# Nanobody swaps against a bacterial 3'-5' exonuclease

Target, a bacterial 3'-5' exonuclease: MAFDVETPNRYNNRICSIGLTVINDGAITETLYYLINPEAEFDRANIMIHGIKPIDVLDAPVFTEVWDEIREYFRSSLITAHNATFDLCVLRNTLQAYGISESKTNYVCTLQMARNTIKDVENYRLPTLCKYAGIELQHHNALSDSYGCAELLRHLLNSGVTLDDYIRTFYFAVENKSNHDYRSRSRSRKRLIT

Starting nanobody, numbered sequentially along the chain: EVQLVESGGGLVQPGGSLRLSCAASGRTISTYNMAWFRQAPGQEREFVAGIPAPGGLPLYADSVRGRFTNSRDNSKNTLYLQMNSLRAEDTAVYYCAAVESRKYTVSTEEEKYDYWGQGTLVTVSS

Structure prediction before any mutation:
Amino acid sequence: MAFDVETPNRYNNRICSIGLTVINDGAITETLYYLINPEAEFDRANIMIHGIKPIDVLDAPVFTEVWDEIREYFRSSLITAHNATFDLCVLRNTLQAYGISESKTNYVCTLQMARNTIKDVENYRLPTLCKYAGIELQHHNALSDSYGCAELLRHLLNSGVTLDDYIRTFYFAVENKSNHDYRSRSRSRKRLIT
Amino acid sequence: EVQLVESGGGLVQPGGSLRLSCAASGRTISTYNMAWFRQAPGQEREFVAGIPAPGGLPLYADSVRGRFTNSRDNSKNTLYLQMNSLRAEDTAVYYCAAVESRKYTVSTEEEKYDYWGQGTLVTVSS
């Protein structure tokens, strides 16, 4: 299952929209999209990127209500996203902000797969790679980007990429190992600040 | 409740075009996720195209992508399926299906849809 999130602000611990695109037996079988009331302030920079304003989410369900509907997709599916650790980190921070316990998930990153497989592209951003693969993106939003990511994964697999070479595990409960560089000393403070 | 009636089926040559209509009555289709399914003789019913409620992303089966185009006309409360470059394997009874949506979603699973038309036969002679 491919997913994509949009965030209301720079703290990356809340979600204002989520898109899901399900692949079964090599075919897209379902798409889902939720606007989410993030219960947080919106930064202008984030609004300029995704176009979601506080008024658009005023009547939307909160994250806990949406999570109750979608958590089984994350527990029962191989997860994919374009630059997947970003979206998974946002999800982890949001789960932690709401006190929700999740263990782990297995994932593949379409950015990593594309960098190892596709050459002669200007960059490895999702729109550029979708254009390369002949995939039409309809919107710059979580639904369109999850769909584009799912189609890109299908393209990469059809071109002979071995999925098992890219499977990684993401842990929702522990962050120290995944972001332990020179910045790990302040990771709690850094999430509050960023 | 919503009632669905398909029309526009018929006999067409390979490479030809046909437009199916799904006329809805009883309710407006603006809050419905809608889809086209088809069933060839002796086969299971298969997904063709999904037409979400407004604001959602349309979905096509791989076998029809680039050849079939779905659309809505809210003023006529009608869905259309434009079928181009028809092939013998497109021969089937075509069904329109609908479900009220509380979220923007399309599914290829027939059990997700509550309301069904009676079908219209498309024959591609080869």

All structures and outcomes here were computed, and none was confirmed by experiment.

## Round 1

G55I and L57F in CDR2, with K103Y in CDR3, improved predicted binding and gave the new parent sequence. Ile55 reached the target's Tyr33, where glycine had made no steady contact. Phe57 kept leucine's contacts with target helix residues Leu143 and Tyr147 and added Ser144. Tyr103 lay against the target's Tyr34 and Glu69, giving up lysine's hydrogen bond and salt bridge to them, along with its Leu32 contact. Broader nonpolar contact may have outweighed those losses.

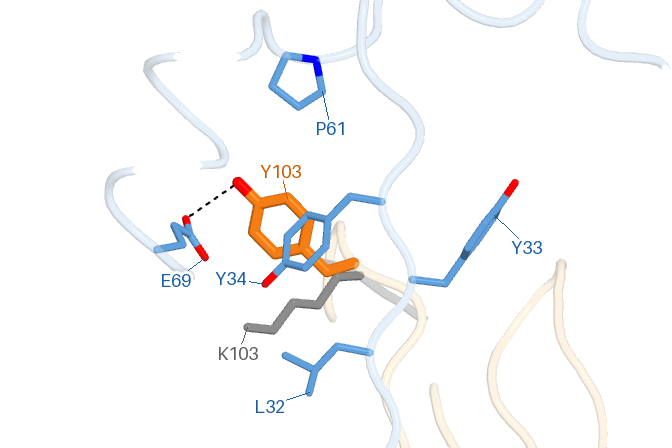
K103Y, with the old side chain in gray, the new in orange, and target residues including Leu32, Tyr34 and Glu69 in blue. Each close-up shows one of several predicted models, with close polar atoms joined by dashes; the text follows the consensus of the predictions, so the two can differ.

## Round 2

G56D and Y103F made a better predicted binder, which became the parent sequence. In CDR2, Gly56 had only grazed the target's Leu143, and Asp56 found no steady partner. Phe103 met the target's Tyr34 and Glu69 as tyrosine had, so the hydroxyl seemed dispensable. The contacts did not explain the gain.

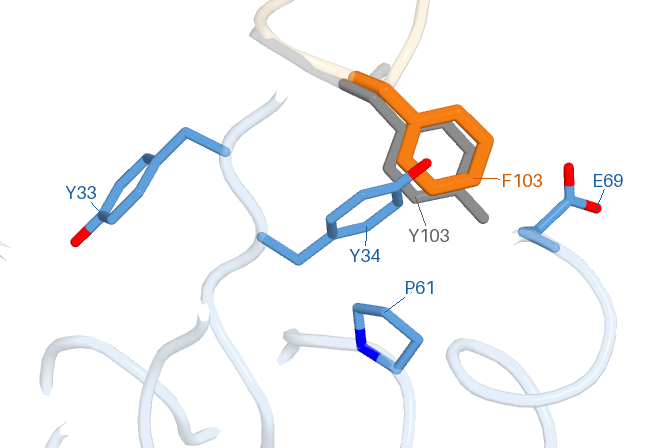
Y103F beside target Tyr34 and Glu69.

## Round 3

F57L with F103R was predicted to impair binding, and the parent sequence stayed. Leu57 touched the same target helix residues with a smaller side chain. Arg103 kept the target's Tyr34 but lost Glu69, forming no salt bridge despite their opposite charges.

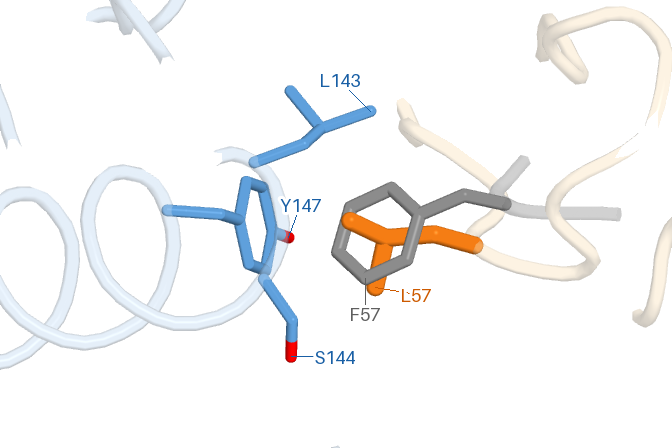
F57L beside target Leu143, Ser144 and Tyr147.

## Round 4

With F57Y and Y104L, predicted binding was greatly reduced, and both were dropped. Tyr57 hydrogen-bonded to the target's loop residues Gln138 and Asn141 but left Tyr147, perhaps a poor trade. In CDR3, Leu104 retained tyrosine's backbone hydrogen bond and packing with the target's Tyr33.

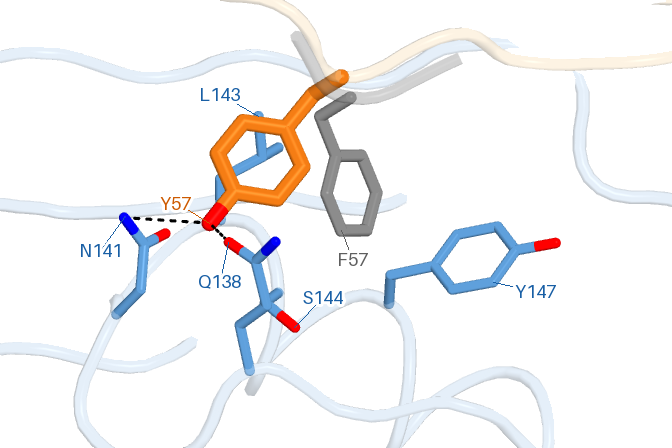
F57Y with target Gln138, Asn141 and Tyr147.

## Round 5

F57W with Y104L gave a poorer predicted binder and was set aside. The bulky Trp57 held the target's Leu143 and Ser144 but lost Tyr147, while Leu104 again preserved the Tyr33 contacts. Since round 4 shared Y104L, tryptophan appeared less costly than tyrosine at position 57.

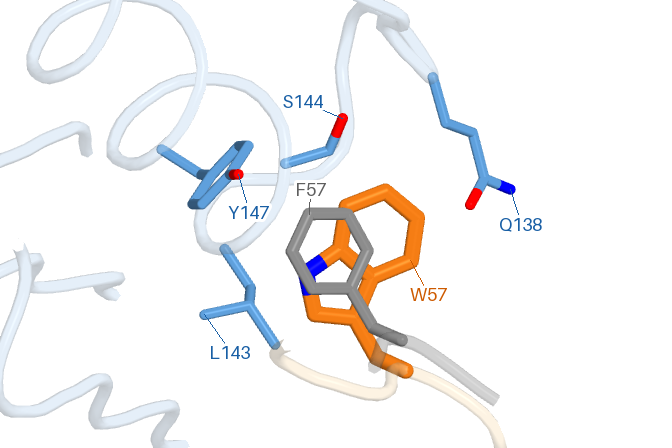
F57W near target Leu143, Ser144 and Tyr147.

## Round 6

Y104R and T108Q, both in CDR3, were predicted to diminish binding sharply and were discarded. Arg104 maintained the contacts with the target's Tyr33. Gln108 stayed paired, backbone to backbone, with target strand residue Thr29, but exchanged threonine's additional hydrogen bond there for one to the Ile28 backbone. The binder's Leu59 also gained the target's Glu30. These small shifts did not account for so large a loss.

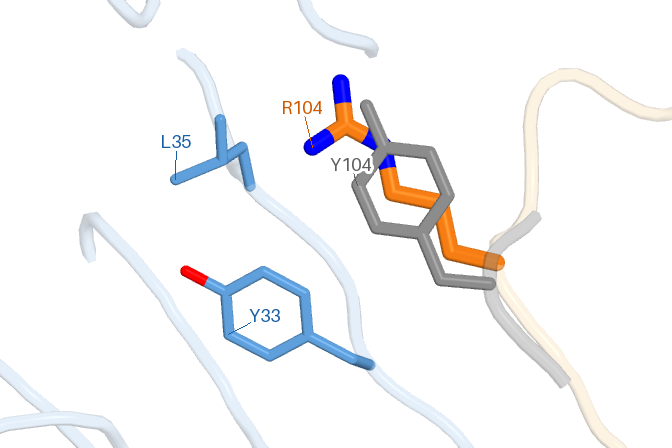
Y104R beside target Tyr33 and Leu35.

## Round 7

F103M and T108Y produced a much poorer predicted binder, leaving the parent sequence in place. Met103 touched the target's Tyr34 but not Glu69. Tyr108 lost threonine's extra hydrogen bond and spread onto the target's Ile28, which the binder's Leu59 ceased to contact. The large ring may have crowded out its neighbour.

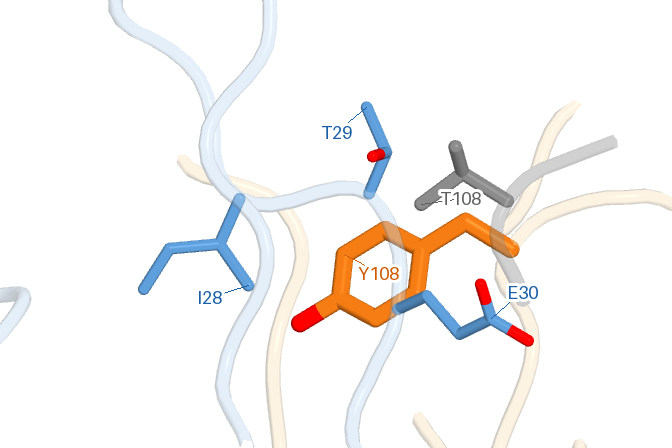
T108Y with target Ile28, Thr29 and Glu30.

## Round 8

Predicted binding fell steeply with F57R and Y104I, and neither was kept. Arg57 hydrogen-bonded to the target's Gln138 and Ser144 and abandoned Tyr147; a flexible, charged side chain probably suited this largely nonpolar patch poorly. Ile104 preserved the contacts with the target's Tyr33.

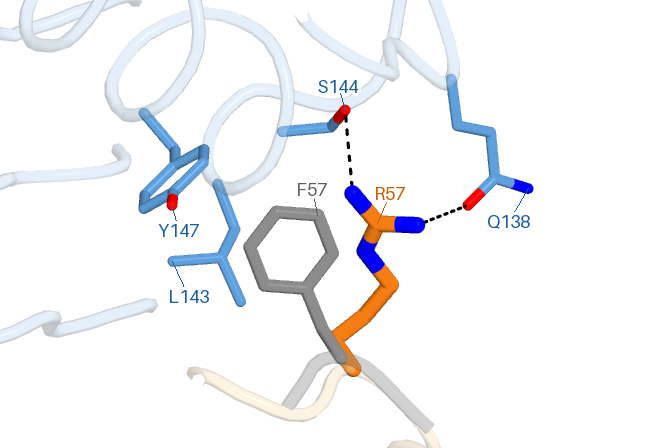
F57R among target Gln138, Leu143, Ser144 and Tyr147.

## Round 9

F103I and T105L left predicted binding essentially unchanged, so the parent sequence stood. Ile103 retained the target's Tyr34 and lost Glu69. In CDR3, Leu105 added the target's Glu30 to threonine's Leu32 contact, and the binder's Lys112 formed a salt bridge with Glu30. Gains and losses may have cancelled.

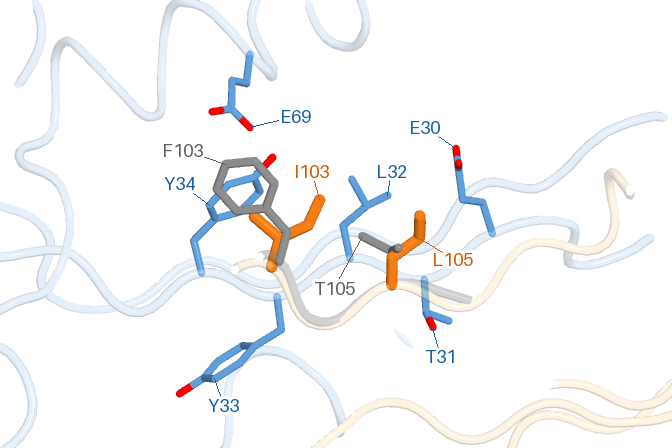
F103I and T105L with target Glu30, Leu32, Tyr34 and Glu69.

## Round 10

F57L, Y104F and T108N were predicted to impair binding severely and were rejected. This time Leu57 missed the target's Tyr147. Phe104 met the target's Tyr33 as before, while Asn108 kept the backbone pairing with Thr29 but lacked threonine's extra hydrogen bond. The cost could not be assigned to any one swap.

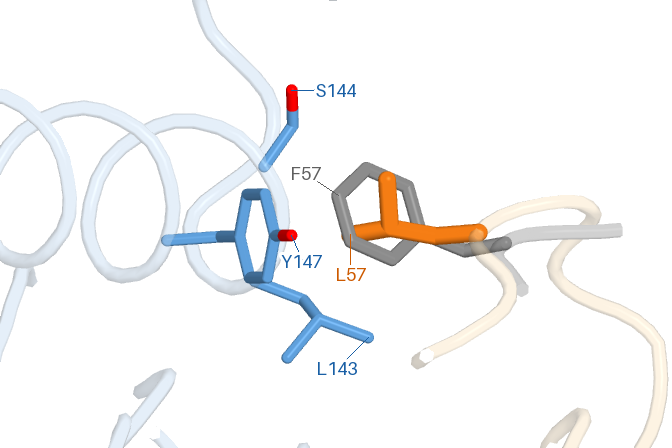
F57L near target Leu143, Ser144 and Tyr147.

## Round 11

F103Y with T105S made a comparable predicted binder and was not carried forward. Tyr103 still rested against the target's Tyr34 and Glu69, and Ser105 against Leu32. Adding a hydroxyl at one position and removing a methyl at the other seemed to matter little.

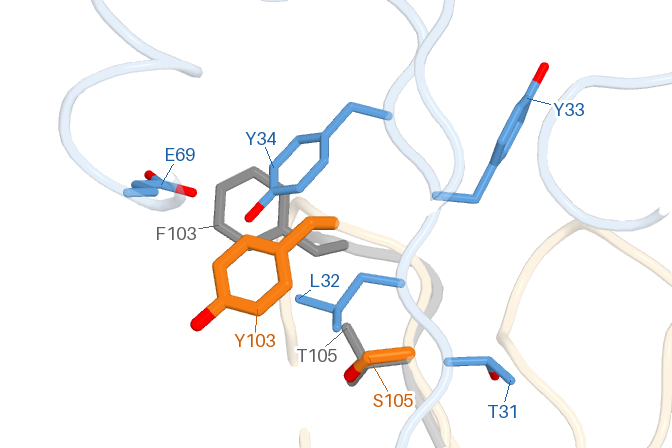
F103Y and T105S with target Leu32, Tyr34 and Glu69.

## Round 12

F57Y, V106T and T108Y greatly reduced predicted binding, and the parent sequence remained. Tyr57 traded the target's Tyr147 for Gln138. In CDR3, Thr106 kept valine's backbone hydrogen bond to the target's Thr31. Tyr108 again reached the target's Ile28 as the binder's Leu59 lost it, supporting the crowding suspected in round 7.

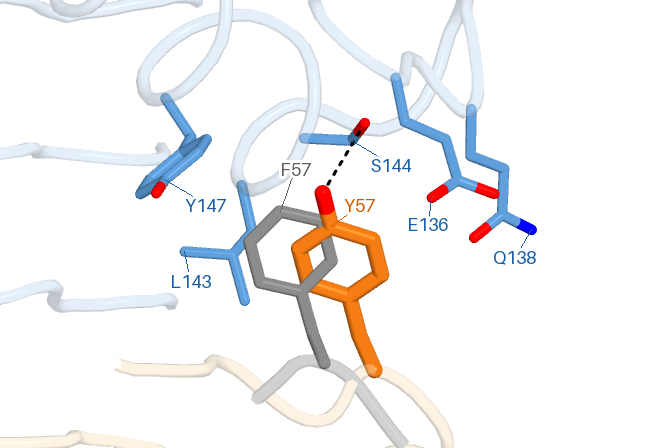
F57Y with target Gln138, Leu143, Ser144 and Tyr147.

## Round 13

Predicted binding was about the same with V99T and T105S, which were not adopted. Neither valine nor threonine at CDR3 position 99 steadily touched the target, and Ser105 again maintained the contact with the target's Leu32.

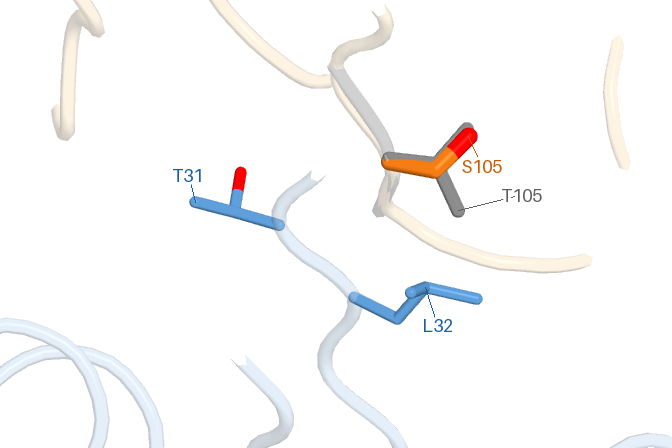
T105S beside target Thr31 and Leu32.

## Round 14

I55L and F103L were predicted to diminish binding and were dropped. In the parent sequence, Ile55 spanned the target's Tyr33 and Leu143, whereas Leu55 reached only Tyr33. Leu103 kept the target's Tyr34 and Glu69, though without a flat ring. Either swap could have loosened the fit.

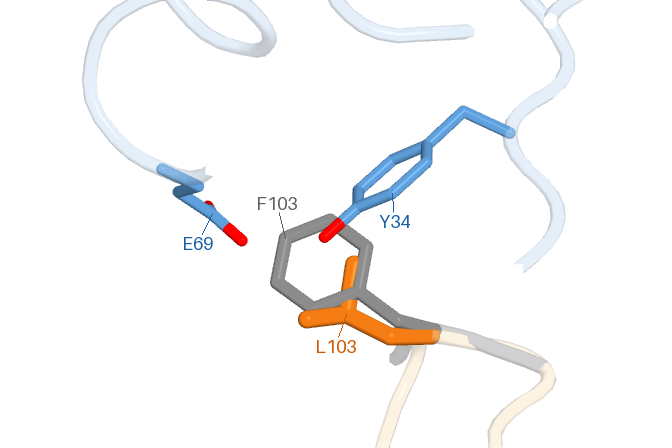
F103L beside target Tyr34 and Glu69.

## Round 15

F57Y with S107T yielded a poorer predicted binder and was left behind. Here Tyr57 kept all of phenylalanine's target partners, including Tyr147, and added His139. In CDR3, Thr107 only brushed the target's Thr29 and Glu30, like serine. No lost contact explained the decline, though a hydroxyl at position 57 may have been hard to accommodate.

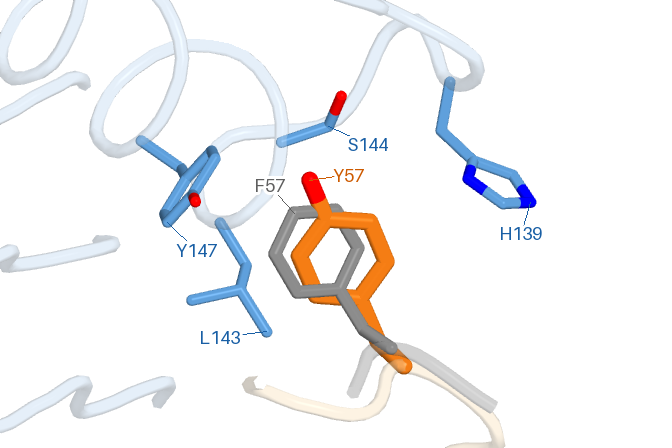
F57Y with target His139, Leu143, Ser144 and Tyr147.

## Round 16

Y104D and T108V were predicted to boost binding, and this design became the parent sequence. Asp104 preserved the contacts with the target's Tyr33, and the nearby binder residue Arg102 gained a salt bridge to the target's Glu65. Val108 kept its backbone pairing and packing with the target's Thr29 but lost threonine's extra hydrogen bond, which was therefore not essential. Valine shares threonine's compact, branched shape, well suited to strands, and that may have set it apart from glutamine, asparagine and tyrosine.

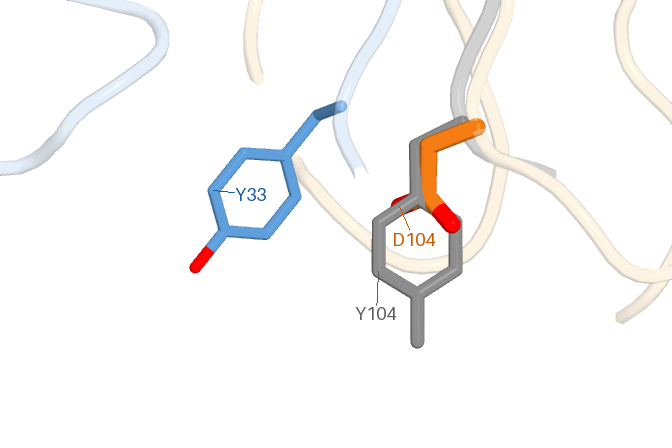
Y104D beside target Tyr33.

## Round 17

A53K, P54T and S107N improved predicted binding and were carried into the parent sequence. CDR2 positions 53 and 54 had no steady target contact before or after. Asn107 lay against the target's Glu30 and hydrogen-bonded to it, where serine had scarcely reached. That amide was a plausible source of the gain, although the CDR2 swaps could have acted through loop shape. The binder's framework Asp62 also came close to the like-charged Glu151 of the target.

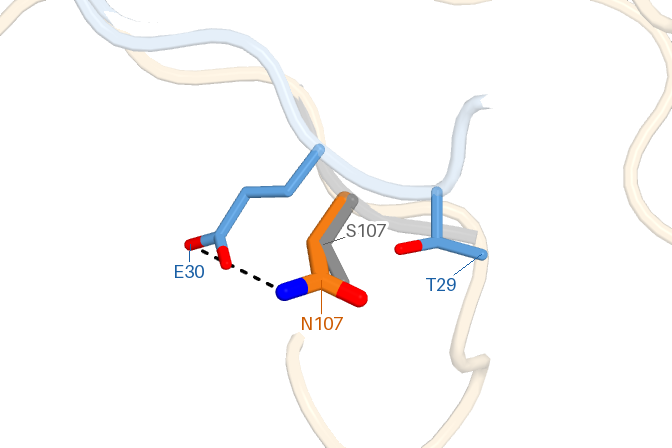
S107N with target Thr29 and Glu30.

## Round 18

I55L, F57L and F103Y left predicted binding roughly unchanged, and the parent sequence was retained. Leu55 now reached both Tyr33 and Leu143 of the target. Leu57 exchanged the target's Tyr147 for Gln138, and Tyr103 exchanged Glu69 for Leu32. The binder's Thr105 and Val106 gained hydrogen bonds to the target's Thr31, while Thr105 left Leu32 and Leu59 left Thr31. These bonds, and the binder's Asp62 moving away from the target's Glu151, may have offset the lost packing.

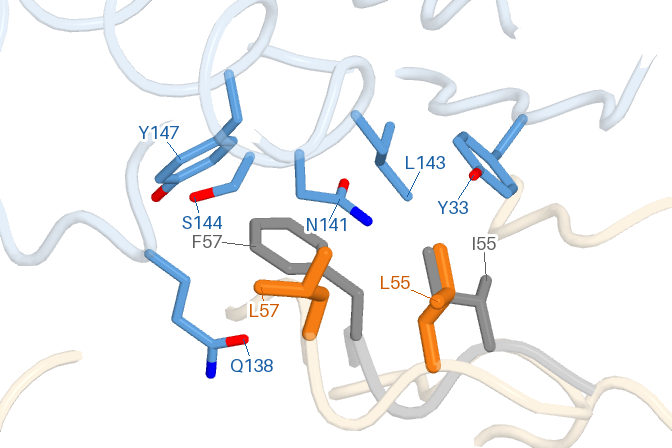
F57L and I55L with target Tyr33, Gln138, Leu143 and Tyr147.

## The final design

The round 17 design was the best overall and a far better predicted binder than the start, with a confidently modelled interface.

Final sequence: EVQLVESGGGLVQPGGSLRLSCAASGRTISTYNMAWFRQAPGQEREFVAGIPKTIDFPLYADSVRGRFTNSRDNSKNTLYLQMNSLRAEDTAVYYCAAVESRFDTVNVEEEKYDYWGQGTLVTVSS

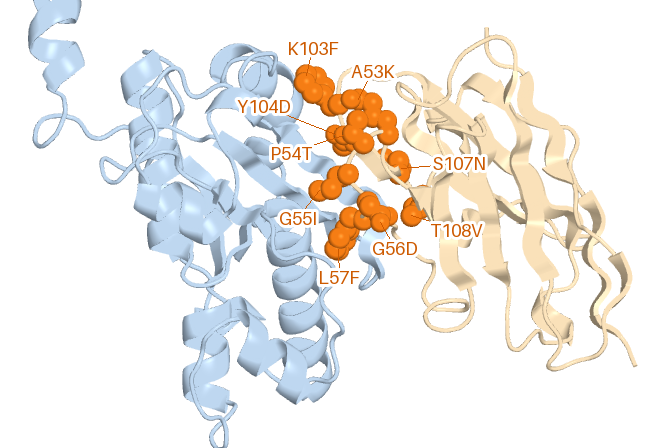
The final complex, with the target in pale blue, the binder in pale orange and side chains that differ from the start as orange spheres.

## What this target wants

The predictions favor a CDR3 that runs along the target's strand, with binder positions 104, 106 and 108 pairing through their backbones with Tyr33, Thr31 and Thr29. They favor compact valine or threonine at 108, asparagine at 107 facing the target's Glu30, and phenylalanine or tyrosine at 103 against Tyr34 and Glu69. Aspartate at 104 did well, though only tested together with Val108, and position 105 appeared tolerant.

In CDR2, they favor nonpolar side chains: Ile55 between the target's Tyr33 and Leu143, Phe57 against Leu143, Ser144 and Tyr147, and Leu59 on Ile28. The final model also held salt bridges from the binder's Asp62, Arg65 and Arg102 to the target's Arg154, Glu151 and Glu65, respectively, though none of these was swapped.

The predictions argue against tyrosine, tryptophan or arginine at binder position 57, and against tyrosine, glutamine or asparagine at 108. Leucine, isoleucine, phenylalanine and arginine at 104 also appeared only in poorer predicted binders. Because swaps always came in groups, these preferences are inferences from recurring patterns.